# Editing a nanobody against an HNH endonuclease

The starting design is a nanobody that sits against an HNH endonuclease mainly through its CDR2 and CDR3 loops, with help from its framework. All structures and binding outcomes here are computed predictions, not measurements.

Target: MARCERGYLCKVCGKEVEELTESDLYLRYVLGEVDPELLHKLPERHIRCNPVLAQFIVAPGWPSIAIEGAFAKTELDPQFVALEESRVTRGYLRLQELGRLGLPIHDYPLPESRPEGQSSEASPR

Starting design: QLQLVESGGGLVQAGGSMRLSCAASRNTDVAAMGWHRQAPGKQRELVAKILFGSIFYADSVKGRFTISRDNTKNTVYLQMNSLKVEDTAVYYCAAALSDDIGSYWGQGTQVTVSS

Co-folded model of the target and the binder:
């Protein structure tokens, strides 16, 4: 099972992606966008090194990222931007918590990003 | 130096279908691809995009248009069904690279829907 560890170099800046919490690949996996069987095959990069996605993180302590062009949130429909900001920020916050939750890797994705059915992510209620 | 080559536009009757294609030249690090359109006298609007597997559709096209991507050819497609006269516009392919904060545009292809 692939995971973000020491030794994976960011495709963009060339420096190590040292923690799961910095990983764009795992952020996209949490968002339901990556087949878990491909995690070890796909390139790694820092979240900040994917500004097309990272611009939608609106979380305390995350510096805003601005880009230009067709995919900049300033050029996109405001309703789409609001939905994407909610979705990506929820994924980012979940990624920050994964180390403490102790979940198996198949349970990393947000519950709403999985096929219909119950997640094993549920803790005691 | 990403180049985008659009094809598939033309004239179609209302209710008809049309498929647009946009091929990226030789760069496999395309993070996002999508379609915008601009009708005469109007501002350009987003129609659909794929960003690292996330798909977005403008409300005006949901259920009628389908975007898809063939990664082996670096090509994005827009299948347009149940076309309406208000879909008449120049359609622009756009792409963004993973390691670049900018974007690239095709030259546009005219789609004309007649009643």
């Amino acid at each position: 099972m692939a995971r973000c560890e020491r030794g994976y170099l960011c495709k963009v800046c060339g420096k190590e992606v040292e923690e799961l919490t910095e990983s764009d690949l795992y952020l996209r996996y949490v968002l339901g966008e990556v087949d878990p069987e491909l995690l070890h095959k796909l390139p790694e990069r820092h979240i900040r090194c994917n500004p097309v996605l990272a611009q939608f993180i609106v979380a305390p302590g995350w510096p805003s990222i601005a880009i230009e062009g067709a995919f900049a949130k300033t050029e996109l429909d405001p309703q789409f931007v609001a939905l994407e900001e909610s979705r990506v920020t929820r994924g980012y916050l979940r990624l920050q918590e994964l180390g403490r939750l102790g979940l198996p890797i198949h349970d990393y994705p947000l519950p709403e990003s999985r096929p219909e059915g119950q997640s094993s992510e549920a803790s005691p209620r | 130096q990403l180049q985008l080559v659009e094809s598939g536009g033309g004239l179609v009757q209302a209710g008809g279908s049309m498929r647009l294609s946009c091929a990226a030249s030789r760069n496999t690090d395309v993070a996002a691809m999508g379609w915008h359109r601009q009708a005469p006298g109007k501002q350009r609007e987003l129609v659909a995009k794929i960003l690292f597997g996330s798909i977005f559709y403008a409300d005006s096209v949901k259920g009628r248009f389908t975007i898809s991507r063939d990664n082996t050819k670096n090509t994005v497609y827009l299948q347009m069904n149940s076309l309406k006269v208000e879909d008449t516009a120049v359609y622009y392919c756009a792409a963004a690279l993973s390691d670049d904060i900018g974007s690239y545009w095709g030259q546009g292809t005219q789609v004309t829907v007649s009643s």

Numbering is sequential along each chain, rather than by an antibody scheme. CDR2 lies against target helices bearing Arg28, Val52, Phe80 and Arg87, while CDR3 and the framework meet the target loop containing Ala70 and Phe71. Each step is compared with the working design, the best so far.

## Step 1: Phe56Lys

Problem: Does Phe56Lys in CDR2 reduce the binder's hold on the target?

Solution: Yes, the predicted hold is reduced. Binder Phe56 rests against target Phe80, and losing that aromatic pairing may matter, but the variant cannot be placed reliably, so lysine's contacts are unknown. The edit is dropped.

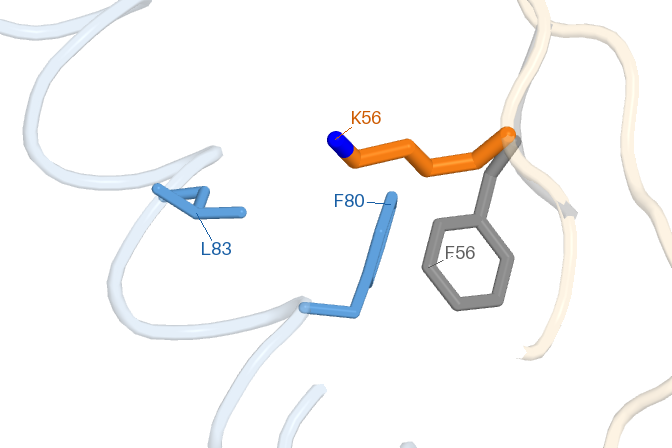
Phe56Lys laid onto the earlier pose near target Phe80 and Leu83, with the old side chain gray, the new orange and target residues blue. Each close-up shows one of several predicted models, with close polar atoms joined by dashes; the description keeps to bonds found in a majority of the models.

## Step 2: Phe52Tyr

Problem: Would the nanobody bind better or worse after Phe52Tyr in CDR2?

Solution: Neither, predicted binding is similar. The ring still meets target Arg28 and Asn50, and tyrosine adds hydrogen bonds to target Arg45 and Asn50. Binder Ile101 gains a backbone hydrogen bond with target Glu68 but leaves target Pro51, while binder His36 leaves target Ala70. Gains and losses may cancel, and phenylalanine stays.

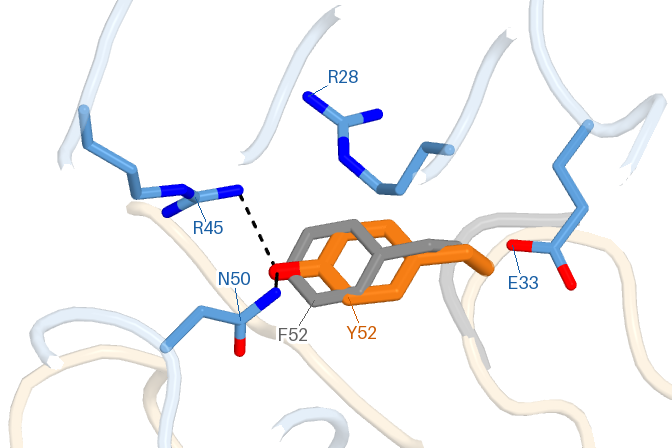
Phe52Tyr beside target Arg28, Glu33, Arg45 and Asn50.

## Step 3: Ser54Arg

Problem: What would you expect Ser54Arg in CDR2 to do to binding strength?

Solution: Probably nothing, by the prediction. Serine hydrogen-bonds to target Arg87. Arginine instead forms a salt bridge with target Glu84 while lying against the positive Arg87, so repulsion may offset attraction. The working design is unchanged.

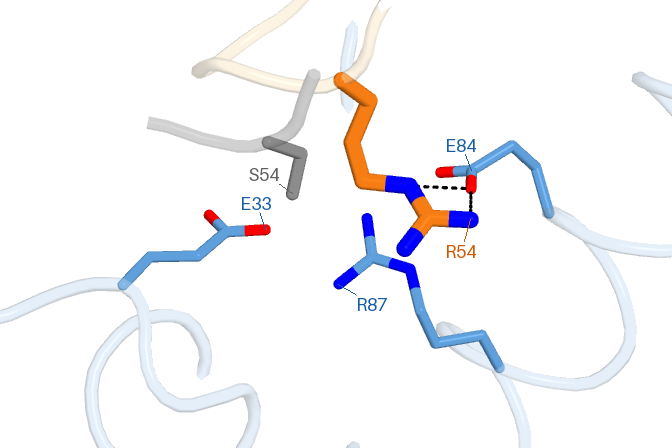
Ser54Arg with target Glu33, Glu84 and Arg87.

## Step 4: Ser54Arg, Phe56Asn and Asp99Gly

Problem: If we swap in Ser54Arg, Phe56Asn and Asp99Gly, does the binder hold on any differently?

Solution: Yes, it is predicted to hold on far better. Arg54 again pairs with target Glu84 beside Arg87, and now also touches target Phe80. Asn56 keeps the contact with Phe80 and adds a hydrogen bond to the backbone of target Asp77. In CDR3, Gly99 only grazes target Val12, where aspartate rested.

Binder Lys49 and Ile101 also gain hydrogen bonds to the target backbone. The smaller Asn56 may let Arg54 settle in, but no single edit can take the credit. All three enter the working design.

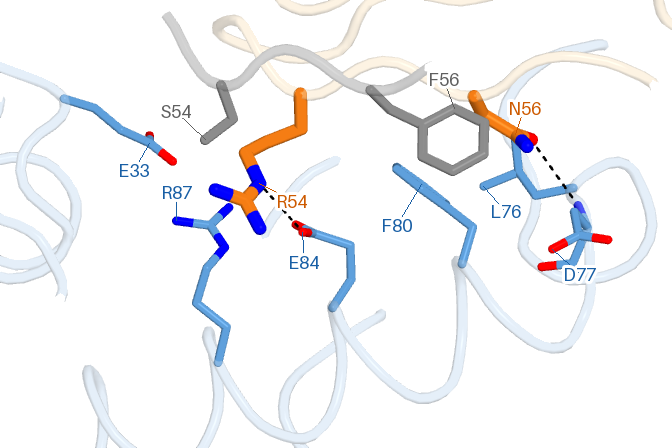
Ser54Arg and Phe56Asn among target Asp77, Phe80, Glu84 and Arg87.

## Step 5: Phe52Tyr

Problem: Does Phe52Tyr loosen the hold of this working design?

Solution: No, the modelled hold becomes firmer. Here phenylalanine touches target Glu33 and Leu53. Tyrosine keeps Leu53, reaches target Arg28, and hydrogen-bonds to target Arg45 and Asn50. The losses elsewhere seen in step 2 do not recur, which may be why the hydroxyl now pays off. Tyr52 is kept.

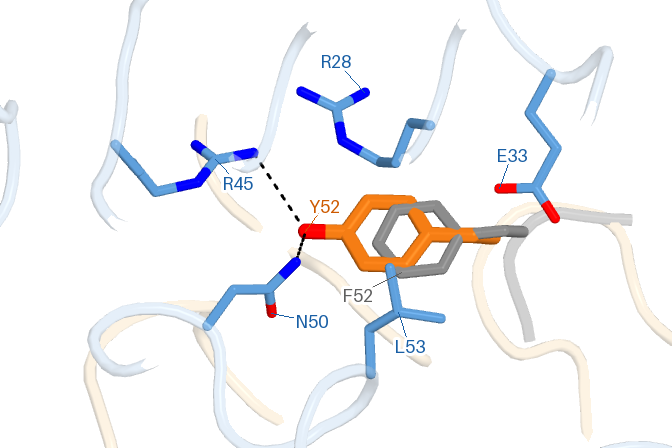
Phe52Tyr with target Arg28, Glu33, Arg45, Asn50 and Leu53.

## Step 6: Ala31Trp, Arg54His and Ser98Trp

Problem: Is binding better or worse after Ala31Trp, Arg54His and Ser98Trp?

Solution: Far worse, as computed. His54 hydrogen-bonds to target Arg87 but gives up the salt bridge with target Glu84. In CDR1, Trp31 extends beyond target Val52 to Arg28 and Asn50, and in CDR3, Trp98 leans on target Arg45, which serine only brushed. The big rings may displace useful partners, since binder Tyr52 loses Asn50 and binder Asp29 loses its salt bridge with Arg45. None is kept.

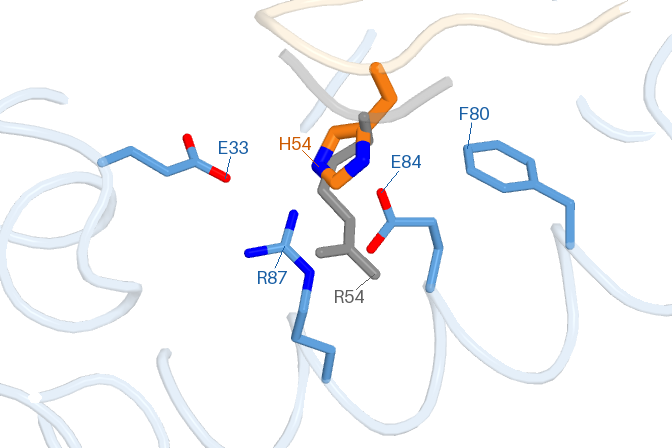
Arg54His near target Phe80, Glu84 and Arg87.

## Step 7: Asp29Ala and Ala96Glu

Problem: What should Asp29Ala and Ala96Glu do to binding, if anything?

Solution: They are expected to weaken it greatly. Ala29 in CDR1 cannot form the salt bridge with target Arg45. Glu96 in CDR3 keeps alanine's contact with target Phe71 and adds Val52, but a charge probably suits these nonpolar neighbours poorly. Binder Lys49 and Asn56 also lose hydrogen bonds to the target backbone. Both edits are discarded.

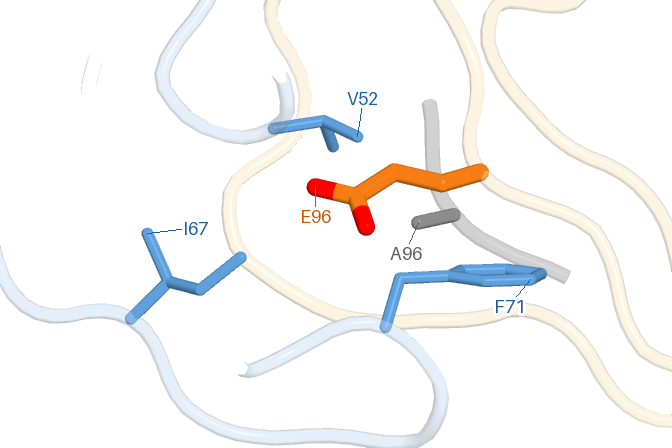
Ala96Glu beside target Val52, Ile67 and Phe71.

## Step 8: Leu97Glu

Problem: With Leu97Glu in CDR3, does the binder hold on any differently?

Solution: Not really, the predicted hold is as before. Either side chain only skims target Val52, which may explain why a charge is tolerated here. Leucine stays.

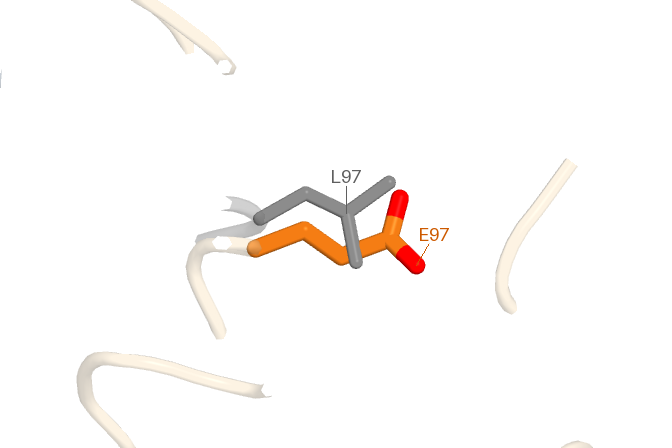
Leu97Glu, with no target residue near enough to draw.

## Step 9: Asp100Ser

Problem: Does Asp100Ser in CDR3 reduce the binder's hold?

Solution: No, the computed hold is about the same. Aspartate grazes target Pro51, and serine grazes Pro51 and Val52, so the charge seems to contribute little. The edit is not carried forward.

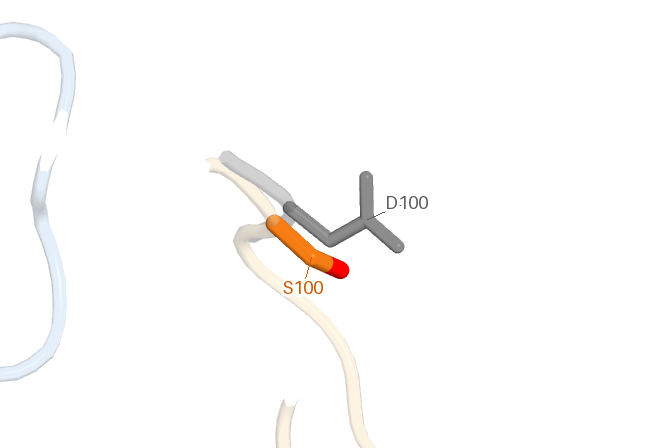
Asp100Ser, with no target residue within drawing range.

## Step 10: Asp29Val, Leu51Tyr and Ser103Met

Problem: Would the nanobody bind better or worse with Asp29Val, Leu51Tyr and Ser103Met?

Solution: Far worse, the prediction says. In the working design, Asp29 pairs with target Arg45, Ser103 in CDR3 hydrogen-bonds to the backbone of target Ala70, and Leu51 in CDR2 nestles among target Val52, Phe56, Phe71, Leu76 and Phe80. The edits may remove those polar links and overfill the pocket, but the variant has no trustworthy pose to confirm it. All are dropped.

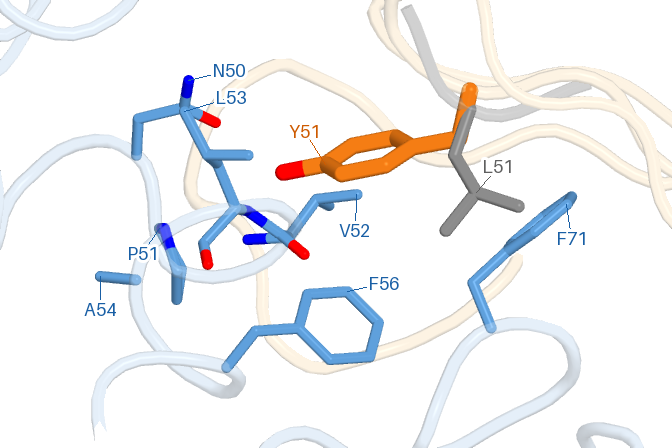
Leu51Tyr laid onto the earlier pose, near target Val52, Leu53, Phe56 and Phe71.

## Step 11: Gly53Thr

Problem: What would you expect Gly53Thr in CDR2 to do to binding?

Solution: Strengthen it, according to the model. Glycine makes no lasting contact, whereas threonine rests on target Glu33 and hydrogen-bonds to it. A hydroxyl suits that acidic partner and apparently outweighs the lost contact between binder Lys49 and target Ala70. Thr53 joins the working design.

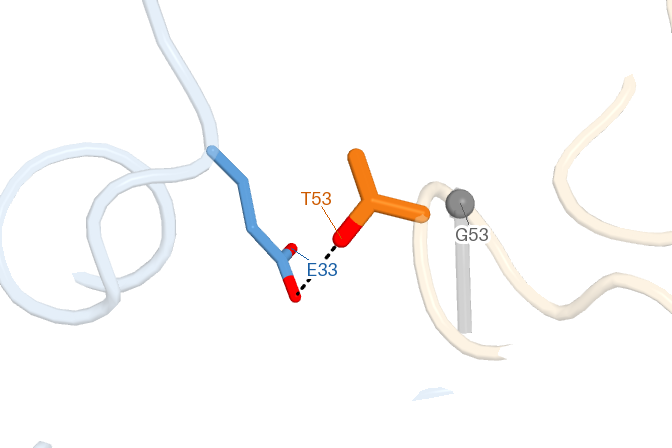
Gly53Thr next to target Glu33.

## Step 12: Leu51Ile and Ser98Ala

Problem: If we swap in Leu51Ile and Ser98Ala, does the hold change?

Solution: Yes, the predicted hold improves. Ile51 stays against target Phe56, Phe71 and Leu76 but leaves Phe80, and Ala98 touches target Arg45 as serine did. Binder Gly99 gains a backbone hydrogen bond with target Cys49, which may explain the improvement, though neither edit is tested alone. Both are kept.

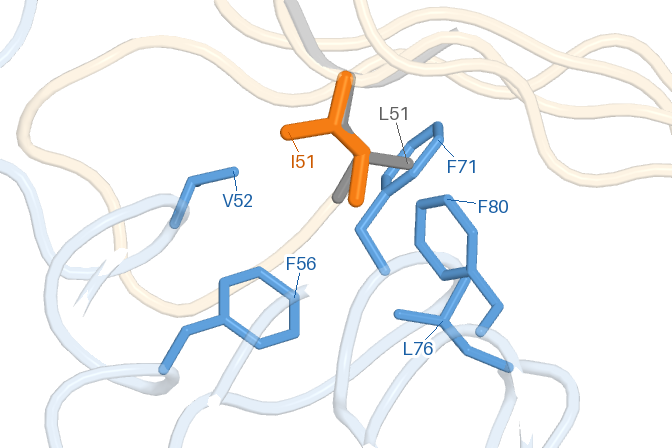
Leu51Ile among target Val52, Phe56, Phe71, Leu76 and Phe80.

## Step 13: Gly102Lys

Problem: Does Gly102Lys in CDR3 weaken the binder's grip?

Solution: No, the modelled grip is essentially unaffected. Like glycine, lysine hardly reaches target Glu68, and no salt bridge forms. Binder Ser103 trades target Phe71 for Gly69. The working design keeps glycine.

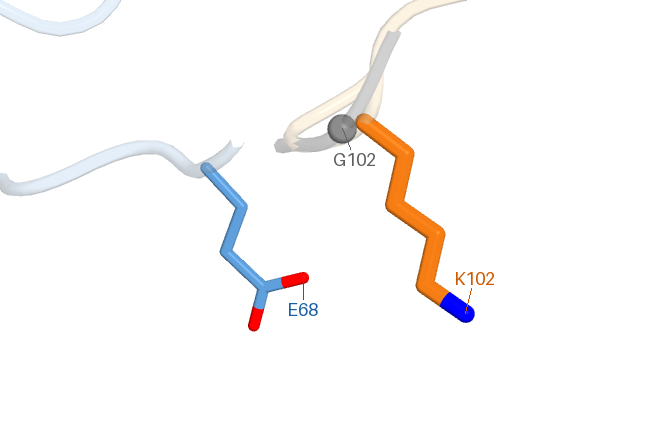
Gly102Lys near target Glu68.

## Step 14: Tyr52Phe, Asp100Glu and Gly102Ala

Problem: Is binding better or worse after Tyr52Phe, Asp100Glu and Gly102Ala?

Solution: Worse, as predicted. Phe52 keeps target Arg28 and picks up Leu53, but loses the hydrogen bond to target Asn50. Binder positions 100 and 102 remain marginal contacts. The missing hydroxyl is a plausible cause, consistent with step 5, although this variant does not isolate it. None is kept.

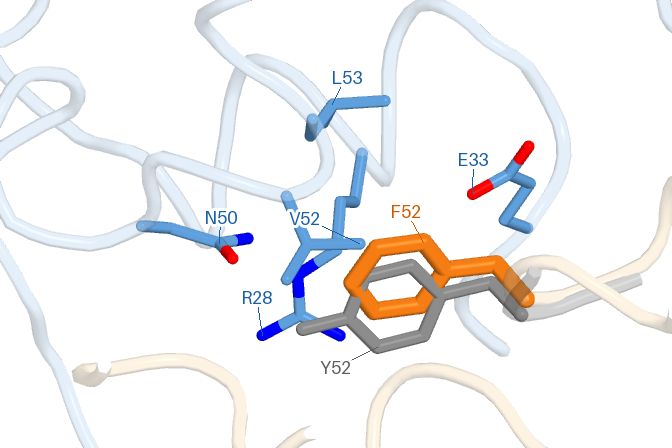
Tyr52Phe with target Arg28, Asn50 and Leu53.

## Step 15: Arg54Tyr

Problem: What should Arg54Tyr do to binding strength, if anything?

Solution: It is expected to weaken it greatly. Tyrosine still lies against target Phe80, Glu84 and Arg87, but the salt bridge with Glu84 is gone, as is binder Asn56's hydrogen bond to target Asp77. Covering this surface seems insufficient without those polar links. Arginine stays.

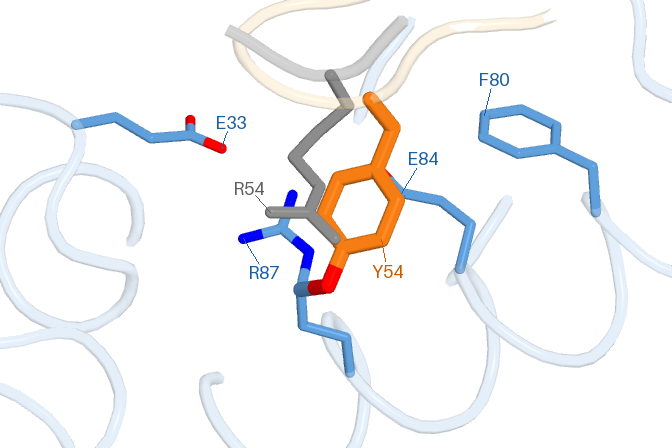
Arg54Tyr beside target Phe80, Glu84 and Arg87.

## Step 16: Ile101Val

Problem: With Ile101Val in CDR3, does the binder hold on any differently?

Solution: Not really, the computed hold is much the same. Valine preserves both the contact with target Ile67 and the backbone hydrogen bond with target Glu68, so isoleucine's extra carbon appears dispensable. The working design is unchanged.

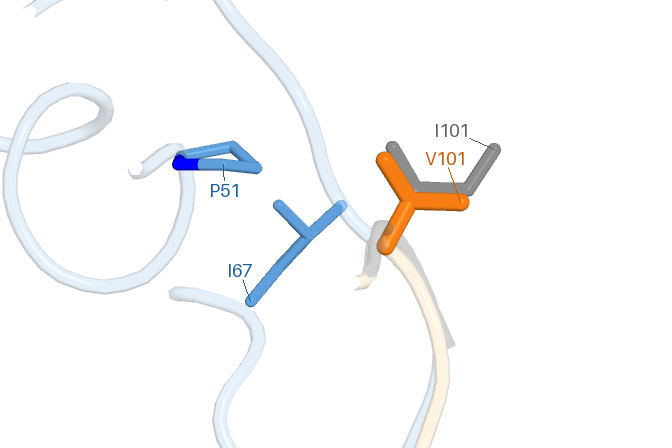
Ile101Val near target Pro51 and Ile67.

## What this target wants from a binder

The best design comes from step 12 and carries Leu51Ile, Phe52Tyr, Gly53Thr, Ser54Arg, Phe56Asn, Ser98Ala and Asp99Gly. It is predicted to bind far better than the start, with a confidently modelled interface.

Final design: QLQLVESGGGLVQAGGSMRLSCAASRNTDVAAMGWHRQAPGKQRELVAKIIYTRINYADSVKGRFTISRDNTKNTVYLQMNSLKVEDTAVYYCAAALAGDIGSYWGQGTQVTVSS

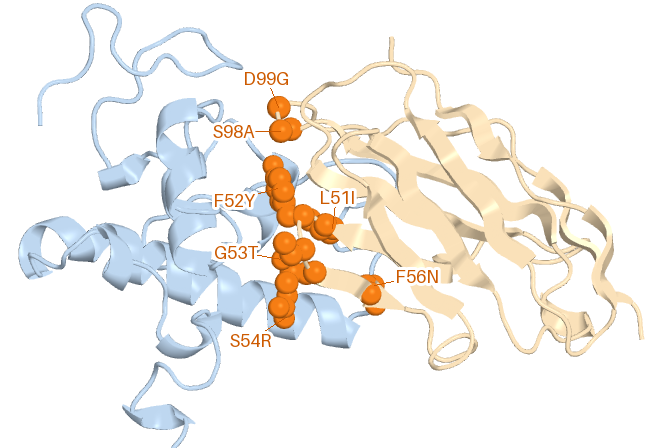
The whole final complex, target pale blue and binder pale orange, with side chains that differ from the start as orange spheres.

The predictions favor a nonpolar centre around target Phe71, made of small alanines at binder positions 32, 94 and 96 and an aliphatic side chain at 51. Framework His36 and Trp105 cover target Ala70.

Around it, they favor matched polar partners: binder Asp29 for target Lys11 and Arg45, binder Tyr52 for target Asn50, binder Thr53 for target Glu33, and binder Arg54 for target Glu84. Binder Lys49, Asn56 and Ser103 hydrogen-bond to the target backbone, as do the backbones of binder Gly99 and Ile101. Context matters, since neither Tyr52 nor Arg54 improves the starting design alone.

Binder positions 97, 100, 101 and 102 tolerate the single edits tried, without gain. The predictions argue against lysine at 56 and against replacing Arg54. Less certainly, because the edits come in groups, they disfavor bulky rings at 31, 51 and 98, a charge at 96, methionine at 103, and losing Asp29 or the hydroxyl of Tyr52.